# Single replacements in a nanobody designed against the toxin RelE

Target, the addiction module toxin RelE from Chloroflexota: MKIELQYRGQKFNIYAIINDDGRCPSIDFLEQVKQNDPASHKSLVNLYTRHADHGPIKNIRKSRLLRGNLLEFKSRQGDRILYFYLPAGKTILTNGFHKGVPAETEYRKAERMREQFLREGENV

Starting nanobody (VHH): QVQLVESGGGLVQPGRSLRLSCAASGYSIDFYRVAWYRQAPGKQRELVASIYLGDRTDYADSVKGRFTISRDNGKNTVYLQMNSLKPEDTAVYYCNVNSRRYWGQGTQVTVSS

Co-folded model of the target and the binder:
């Protein structure tokens, strides 16, 4: 399991998790959102780029701590991307989901990705 | 279904220029990282240049000041302008999106007298 740089900001760099099969759940979700709801896609991208350039989003309706080291960005339309922090200003995108999807299942997916990544260490 | 098609490679003399193109379909390049890699015979594939949202760019030290990555979102195409080419730039050049998942077939660049 690997991370790939997606955006270099002034405060944080944004990375996406790449699974061992080469799939990127966060970017795949963002592309799906873009095709179905372009405004929601732009909302999510603006949130993580603002986070990267200016620091954590203070408005809890747009980003909040869920539990432990798991956080979310939330579009106005209710689409979410989950993320966690690593040292040295890294923000790691895991997976995303639409409004109405059972959130607990998606939180557990994100936590499993984080656990696997930390256990394996940073490999190319 | 994602497809990437590189073009613009060829045989050129040292000091000359080439412009590579990567046309993407099934994947939108305007919001995500896109990169050029190269692989010389017997060597590992290496990162040459990346372009990110907001047109921020990164380059390998060996190409800084000579190569420029750019994109045209209207054409869903990424470019690599390669100036002041050297024999050491001889390689197959690949465009890449979504990390190691989506690659083009590559285009050969040969710099020789």
């Amino acid at each position: 399991m690997k991370i790939e740089l997606q955006y270099r900001g002034q405060k944080f760099n944004i990375y996406a998790i790449i699974n061992d099969d080469g799939r990127c759940p966060s970017i795949d979700f963002l592309e799906q959102v873009k095709q179905n709801d372009p405004a929601s896609h732009k909302s999510l991208v603006n949130l993580y780029t603002r986070h990267a350039d200016h620091g954590p989003i203070k408005n809890i309706r747009k980003s909040r701590l869920l539990r432990g080291n798991l956080l979310e960005f939330k579009s106005r339309q209710g689409d979410r991307i989950l993320y966690f922090y690593l040292p040295a200003g890294k923000t790691i995108l895991t997976n995303g989901f639409h409004k109405g999807v059972p959130a607990e299942t998606e939180y557990r997916k994100a936590e499993r990705m984080r656990e696997q990544f930390l256990r394996e260490g940073e490999n190319v | 279904q994602v497809q990437l098609v590189e073009s613009g490679g060829g045989l050129v003399q040292p000091g000359r220029s080439l412009r590579l193109s990567c046309a993407a379909s099934g994947y939108s390049i305007d919001f995500y990282r896109v990169a050029w890699y190269r692989q010389a015979p017997g060597k590992q594939r290496e990162l040459v240049a990346s372009i990110y949202l907001g047109d921020r760019t990164d380059y390998a030290d060996s190409v800084k000041g000579r190569f420029t990555i750019s994109r045209d979102n209207g054409k869903n195409t990424v470019y690599l302008q390669m100036n002041s080419l050297k024999p050491e730039d001889t390689a197959v050049y690949y465009c890449n999106v979504n990390s190691r998942r989506y690659w083009g077939q590559g285009t050969q660049v040969t710099v020789s007298s």

The site combined a strand surface (target K2 to R8, plus I18), a loop around R23 and C24, and a helical face running from I27 to T49. The nanobody began with CDR1 mainly against the helices, CDR2 beside L5 to R8, and CDR3 near E4 and the loop. Numbering is sequential along each chain, not by an antibody scheme.

All structures and all gains or losses in binding were computed, not measured. Each mutant carried one replacement in the nanobody and was compared with the parent, meaning the best design up to that point.

## R33→Y

R33 in CDR1 lay against target E4 and formed a salt bridge with it. The tyrosine mutant was predicted to bind worse. It had no reliable placement on the target, so its contacts could not be read, but a neutral ring cannot supply the charge that paired with E4.

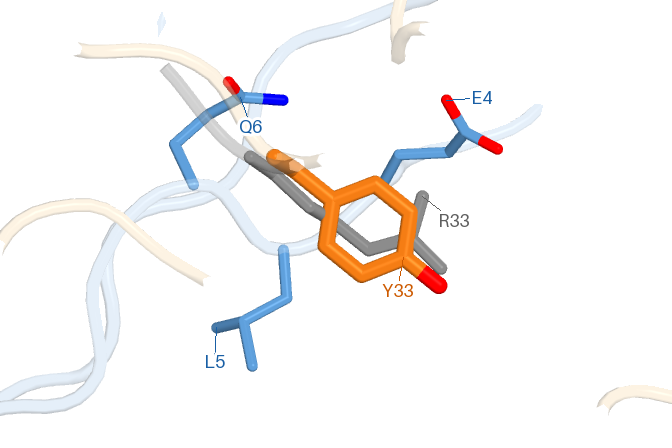
R33→Y near target E4, L5 and Q6, with the old side chain gray, the new one orange and target residues blue. Throughout, dashed lines are the polar contacts of just the one model drawn; some don't hold up in repeat predictions, and the text doesn't count them.

## R33→K

Lysine kept the positive charge of the arginine that paired with target E4. This replacement was predicted to diminish binding, and the docking was again uncertain. Charge alone was apparently not enough, and arginine's longer reach or broad guanidinium group may have mattered.

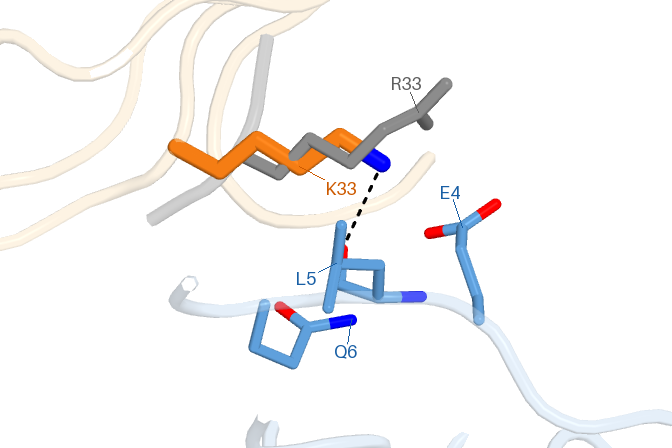
R33→K beside target E4, L5 and Q6.

## S99→Y

S99 in CDR3 hydrogen-bonded to target E4 and rested against I18. With tyrosine there, predicted binding was worse. No trustworthy complex emerged, though a large ring may simply not fit where serine sat.

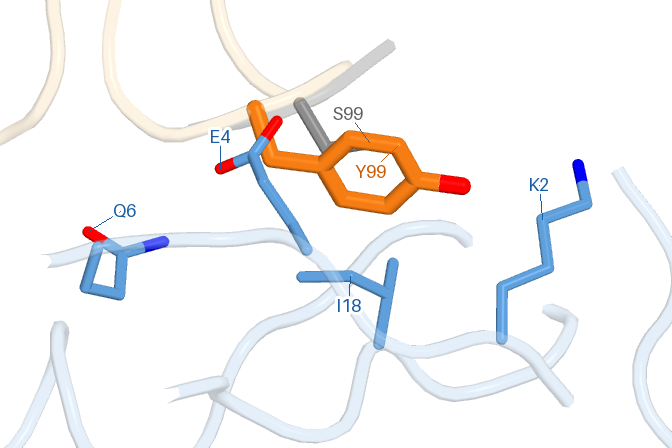
S99→Y overlaid on the parent's pose, with target K2, E4, Q6 and I18.

## L53→I

L53 in CDR2 leaned on target Y7. Its isomer isoleucine was predicted to bind worse, with no dependable binding mode. Since size and hydrophobicity hardly changed, branching next to the backbone was a plausible cause.

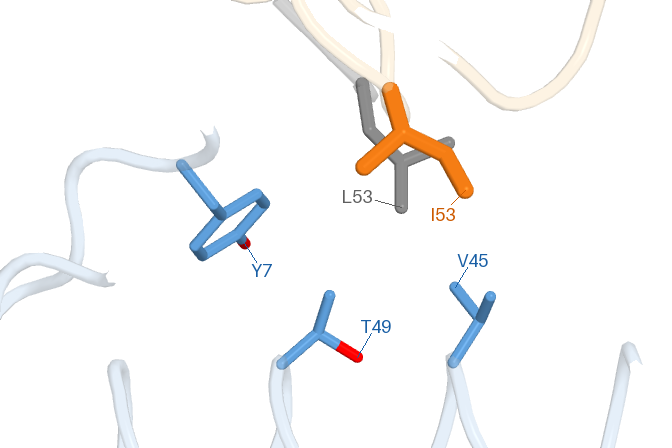
L53→I with target Y7, V45 and T49.

## N98→S

N98 in CDR3 only grazed target C24 and D28. Serine left predicted binding about the same, and the parent was kept. S98 just brushed target I27, while binder Y32 gained contact with E31 and binder S99 lost I18. One marginal side chain seemed to have replaced another.

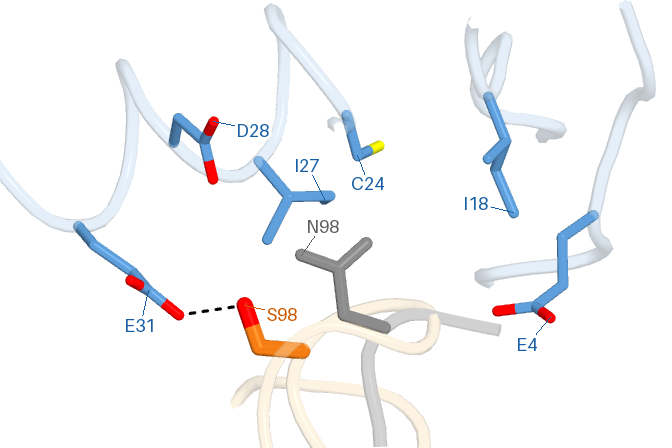
N98→S among target I18, C24, I27 and D28.

## Y52→G

Y52 in CDR2 covered target L5 and Q6. Removing its side chain was predicted to diminish binding. The mutant could not be placed with confidence, but glycine offers no surface to substitute for the ring and may also loosen the loop.

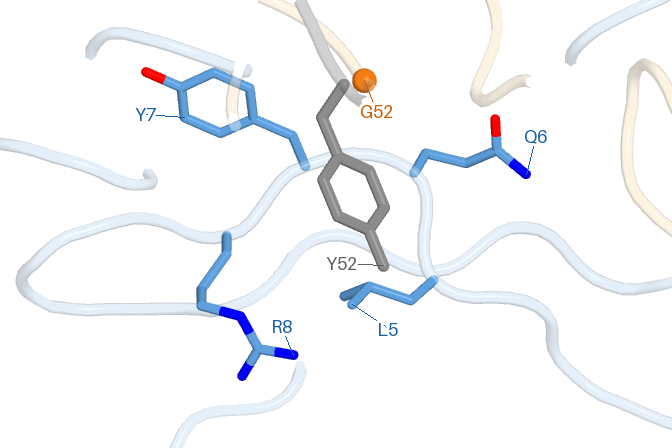
Y52→G overlaid on the parent's pose, along target L5 to R8.

## Y32→I

Y32 in CDR1 contacted target I27 and L30, and hydrogen-bonded to H41 and the backbone of E31. The isoleucine mutant was predicted to bind far better and became the parent.

I32 touched only target I27, but its neighbors rearranged. Binder Y27 gained a hydrogen bond to target D28, and binder F31 settled against L30 and E31. Binder S28 lost a hydrogen bond to target K34, and F31 lost its contact there. Removing the bulky ring probably let CDR1 sit better on the helix, so a residue with many contacts can still be in the way.

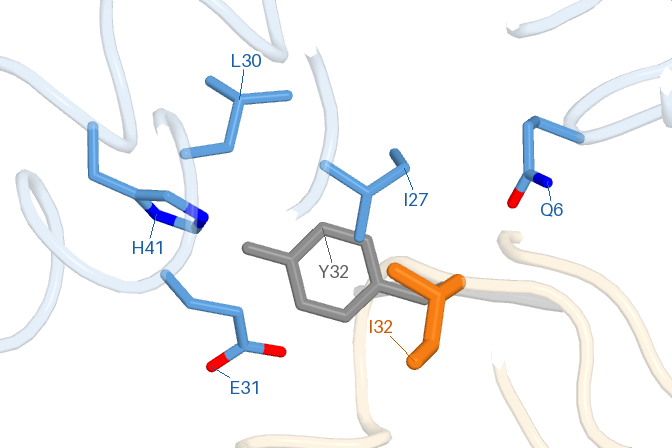
Y32→I facing target I27, L30, E31 and H41.

## L53→V

In the new parent, L53 touched both Y7 and T49 of the target. Valine was predicted to bind far worse. It kept Y7 and added a backbone hydrogen bond with Q6, but no longer reached T49. New hydrogen bonds from binder S28 to target E31 and from the F31 backbone to target Y48 did not compensate. Valine and isoleucine both branch at the beta carbon, which suggested that this spot suited leucine's shape and reach.

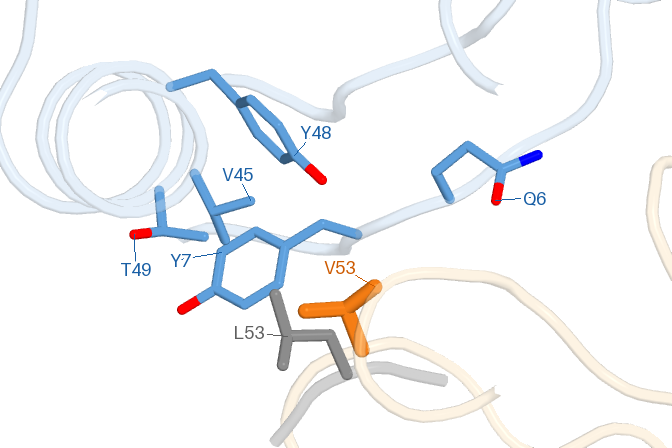
L53→V near target Q6, Y7 and T49.

## S28→K

S28 in CDR1 sat against target K34, with its backbone hydrogen-bonded to E31. Lysine was predicted to diminish binding sharply, and the model found no convincing arrangement. A long cation beside K34 could have brought both crowding and repulsion.

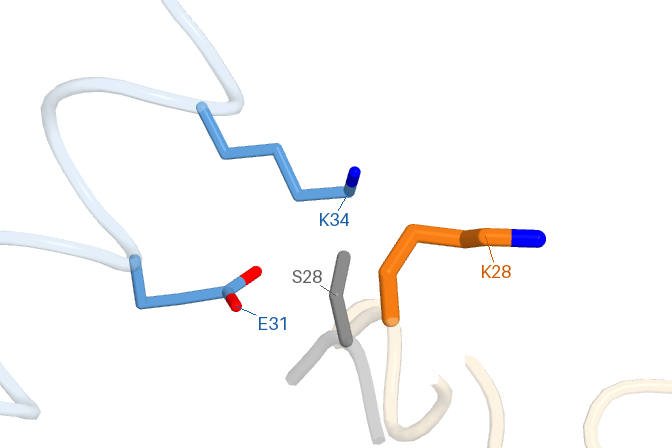
S28→K next to target E31 and K34.

## R56→S

R56 in CDR2 lay along target R8 and hydrogen-bonded to its backbone. Serine was predicted to boost binding and was carried forward. S56 hydrogen-bonded to R8, and binder L53 gained a backbone-to-backbone hydrogen bond with target Q6. Separating two positive charges may have let CDR2 lie closer to the strand.

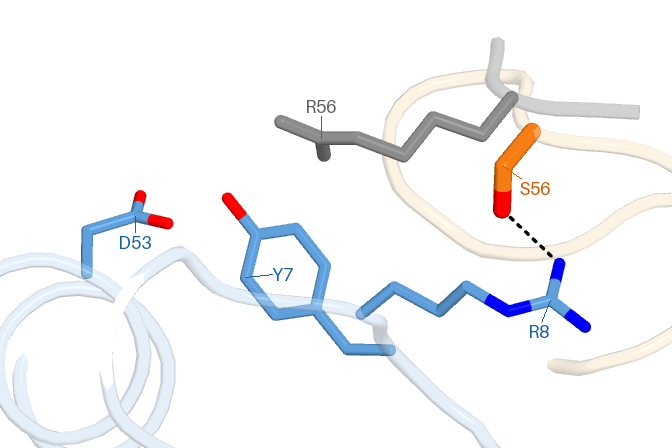
R56→S with target Y7, R8 and D53.

## N98→I

By this stage N98 made a hydrogen bond to target D28. The isoleucine mutant was predicted to bind better, so it became the parent. I98 nestled against target I18 and C24. Binder Y27 also gained hydrogen bonds to the backbone of target I27 and D28, and binder S28 gained one to E31. The likely benefit was covering a nonpolar patch that neither asparagine nor serine had filled.

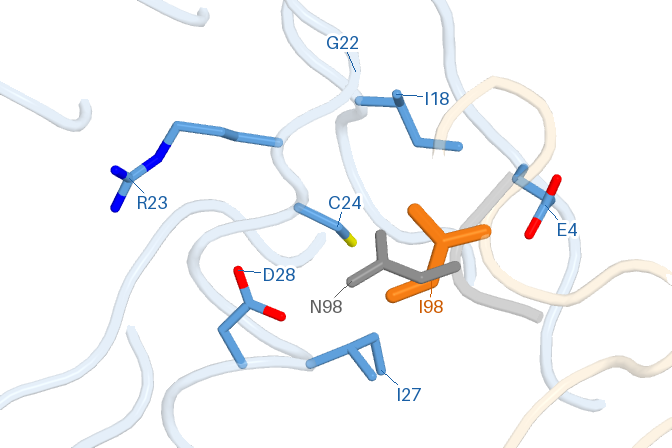
N98→I among target I18, C24, I27 and D28.

## Y52→M

Methionine offered a flexible hydrophobic chain in place of the ring lying over target L5 and Q6. The prediction was for worse binding. M52 touched the same residues and binder I98 picked up target I27, but the backbone bond between binder L53 and target Q6 disappeared. Taken with the glycine result, this suggested that the rigid ring helped hold CDR2 against the strand.

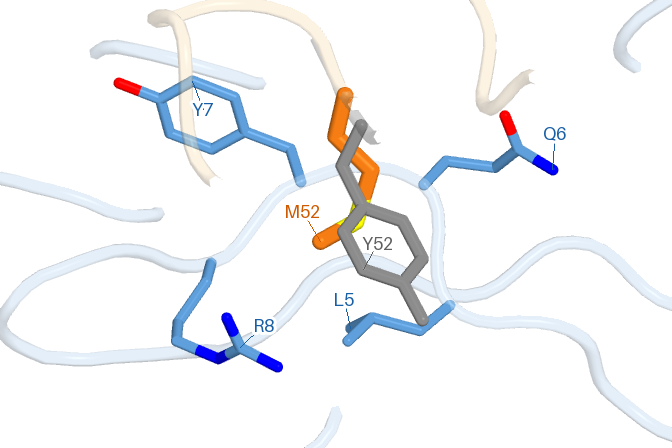
Y52→M over target L5 and Q6.

## R33→H

Besides its salt bridge and close contact with target E4, R33 now made a backbone hydrogen bond to Q6. Histidine was predicted to bind far worse. It retained the contact and the backbone bond but lost the salt bridge, as expected for a shorter, mostly neutral side chain. All the replacements here pointed to a need for arginine's charge and geometry together.

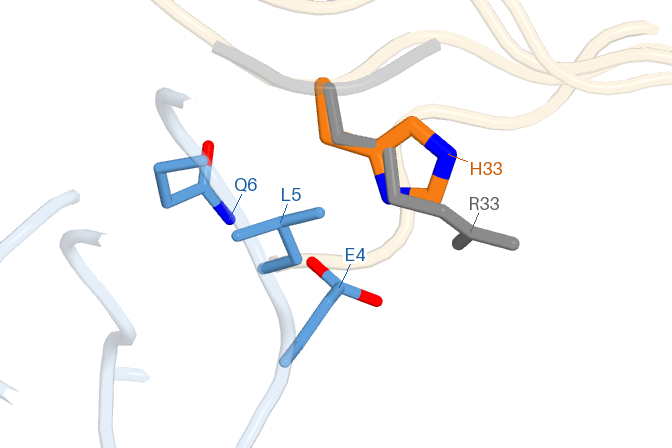
R33→H beside target E4, L5 and Q6.

## D30→Y

D30 in CDR1 formed a salt bridge with target K34. Tyrosine was predicted to diminish binding greatly. Its ring lay against K34 and H41 and hydrogen-bonded to H41, yet the charge pair was gone. Complementing K34 seemed to be worth more than the added surface.

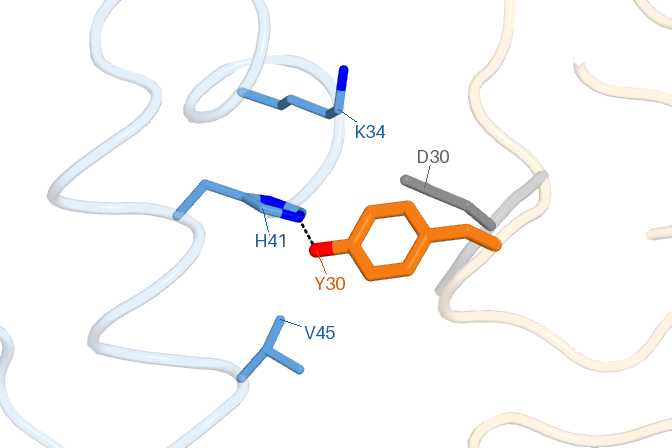
D30→Y near target K34, H41 and V45.

## I32→K

I32 had touched only target I27. The lysine mutant was predicted to bind about equally well, and isoleucine stayed. K32 kept the I27 contact and added a salt bridge to target E31, while binder R100 reached I18. However, binder Y27 lost its contact with target I27 and its bonds to the backbone of I27 and D28. These changes may have cancelled out, and the tolerance for lysine fitted the idea that shedding the ring had been the main gain at position 32.

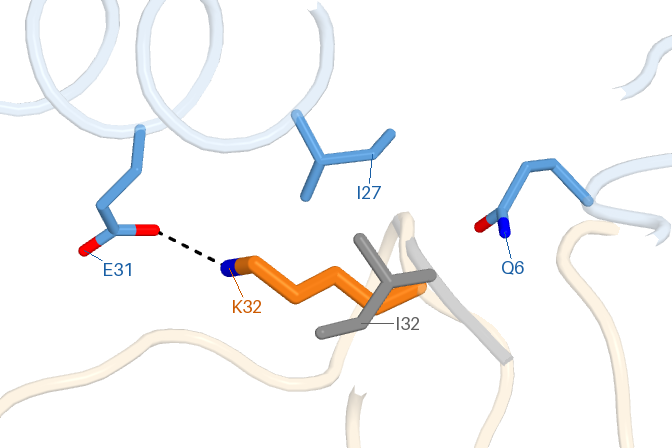
I32→K with target Q6, I27 and E31.

## Y27→D

Binder Y27 in CDR1 rested on target I27 and E31, hydrogen-bonding to the D28 side chain and to the backbone of I27 and D28. With aspartate, the design was predicted to bind far worse. Its position on the target was unresolved, but the replacement probably cost the ring's contacts and put a negative charge near target D28 and E31.

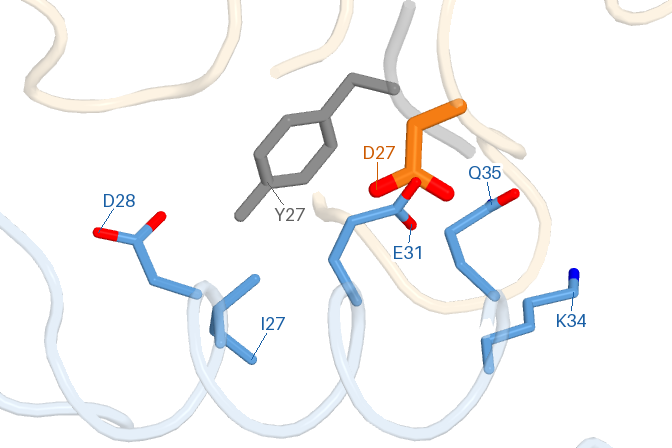
Y27→D overlaid on the parent's pose, with target I27, D28, E31 and K34.

## The final design

The best design carried Y32→I + R56→S + N98→I. It was predicted to bind far better than the start, with a confidently modelled interface.

Final sequence: QVQLVESGGGLVQPGRSLRLSCAASGYSIDFIRVAWYRQAPGKQRELVASIYLGDSTDYADSVKGRFTISRDNGKNTVYLQMNSLKPEDTAVYYCNVISRRYWGQGTQVTVSS

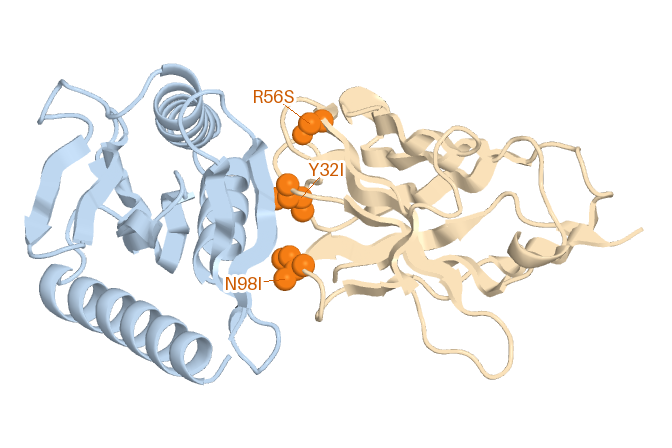
The final complex, with the target pale blue, the nanobody pale orange and the side chains that differ from the start as orange spheres.

## What this target wants from a binder

Along the target's strand, the predictions favored arginine at binder position 33 to pair with E4, tyrosine at 52 over L5 and Q6, and leucine at 53 against Y7. Small serines suited position 56 beside target R8 and position 99 beside E4.

On the helical face, they favored tyrosine at 27 against target I27, D28 and E31, serine at 28, and aspartate at 30 opposite K34. Position 32 did best without its ring, accepting isoleucine or lysine. At 98, hydrophobic isoleucine suited target I18 and C24. Binder F31 on the helices and the salt bridges from binder D58 to target R8 and binder R101 to target D28 also carried the modelled interface, but were never varied.

The predictions argued against beta-branching at 53, bulky rings at 32 or 99, and like charges beside target R8, K34 or D28. They also disfavored giving up the rings at 27 and 52 or the salt bridges at 30 and 33, even when a replacement brought new contacts.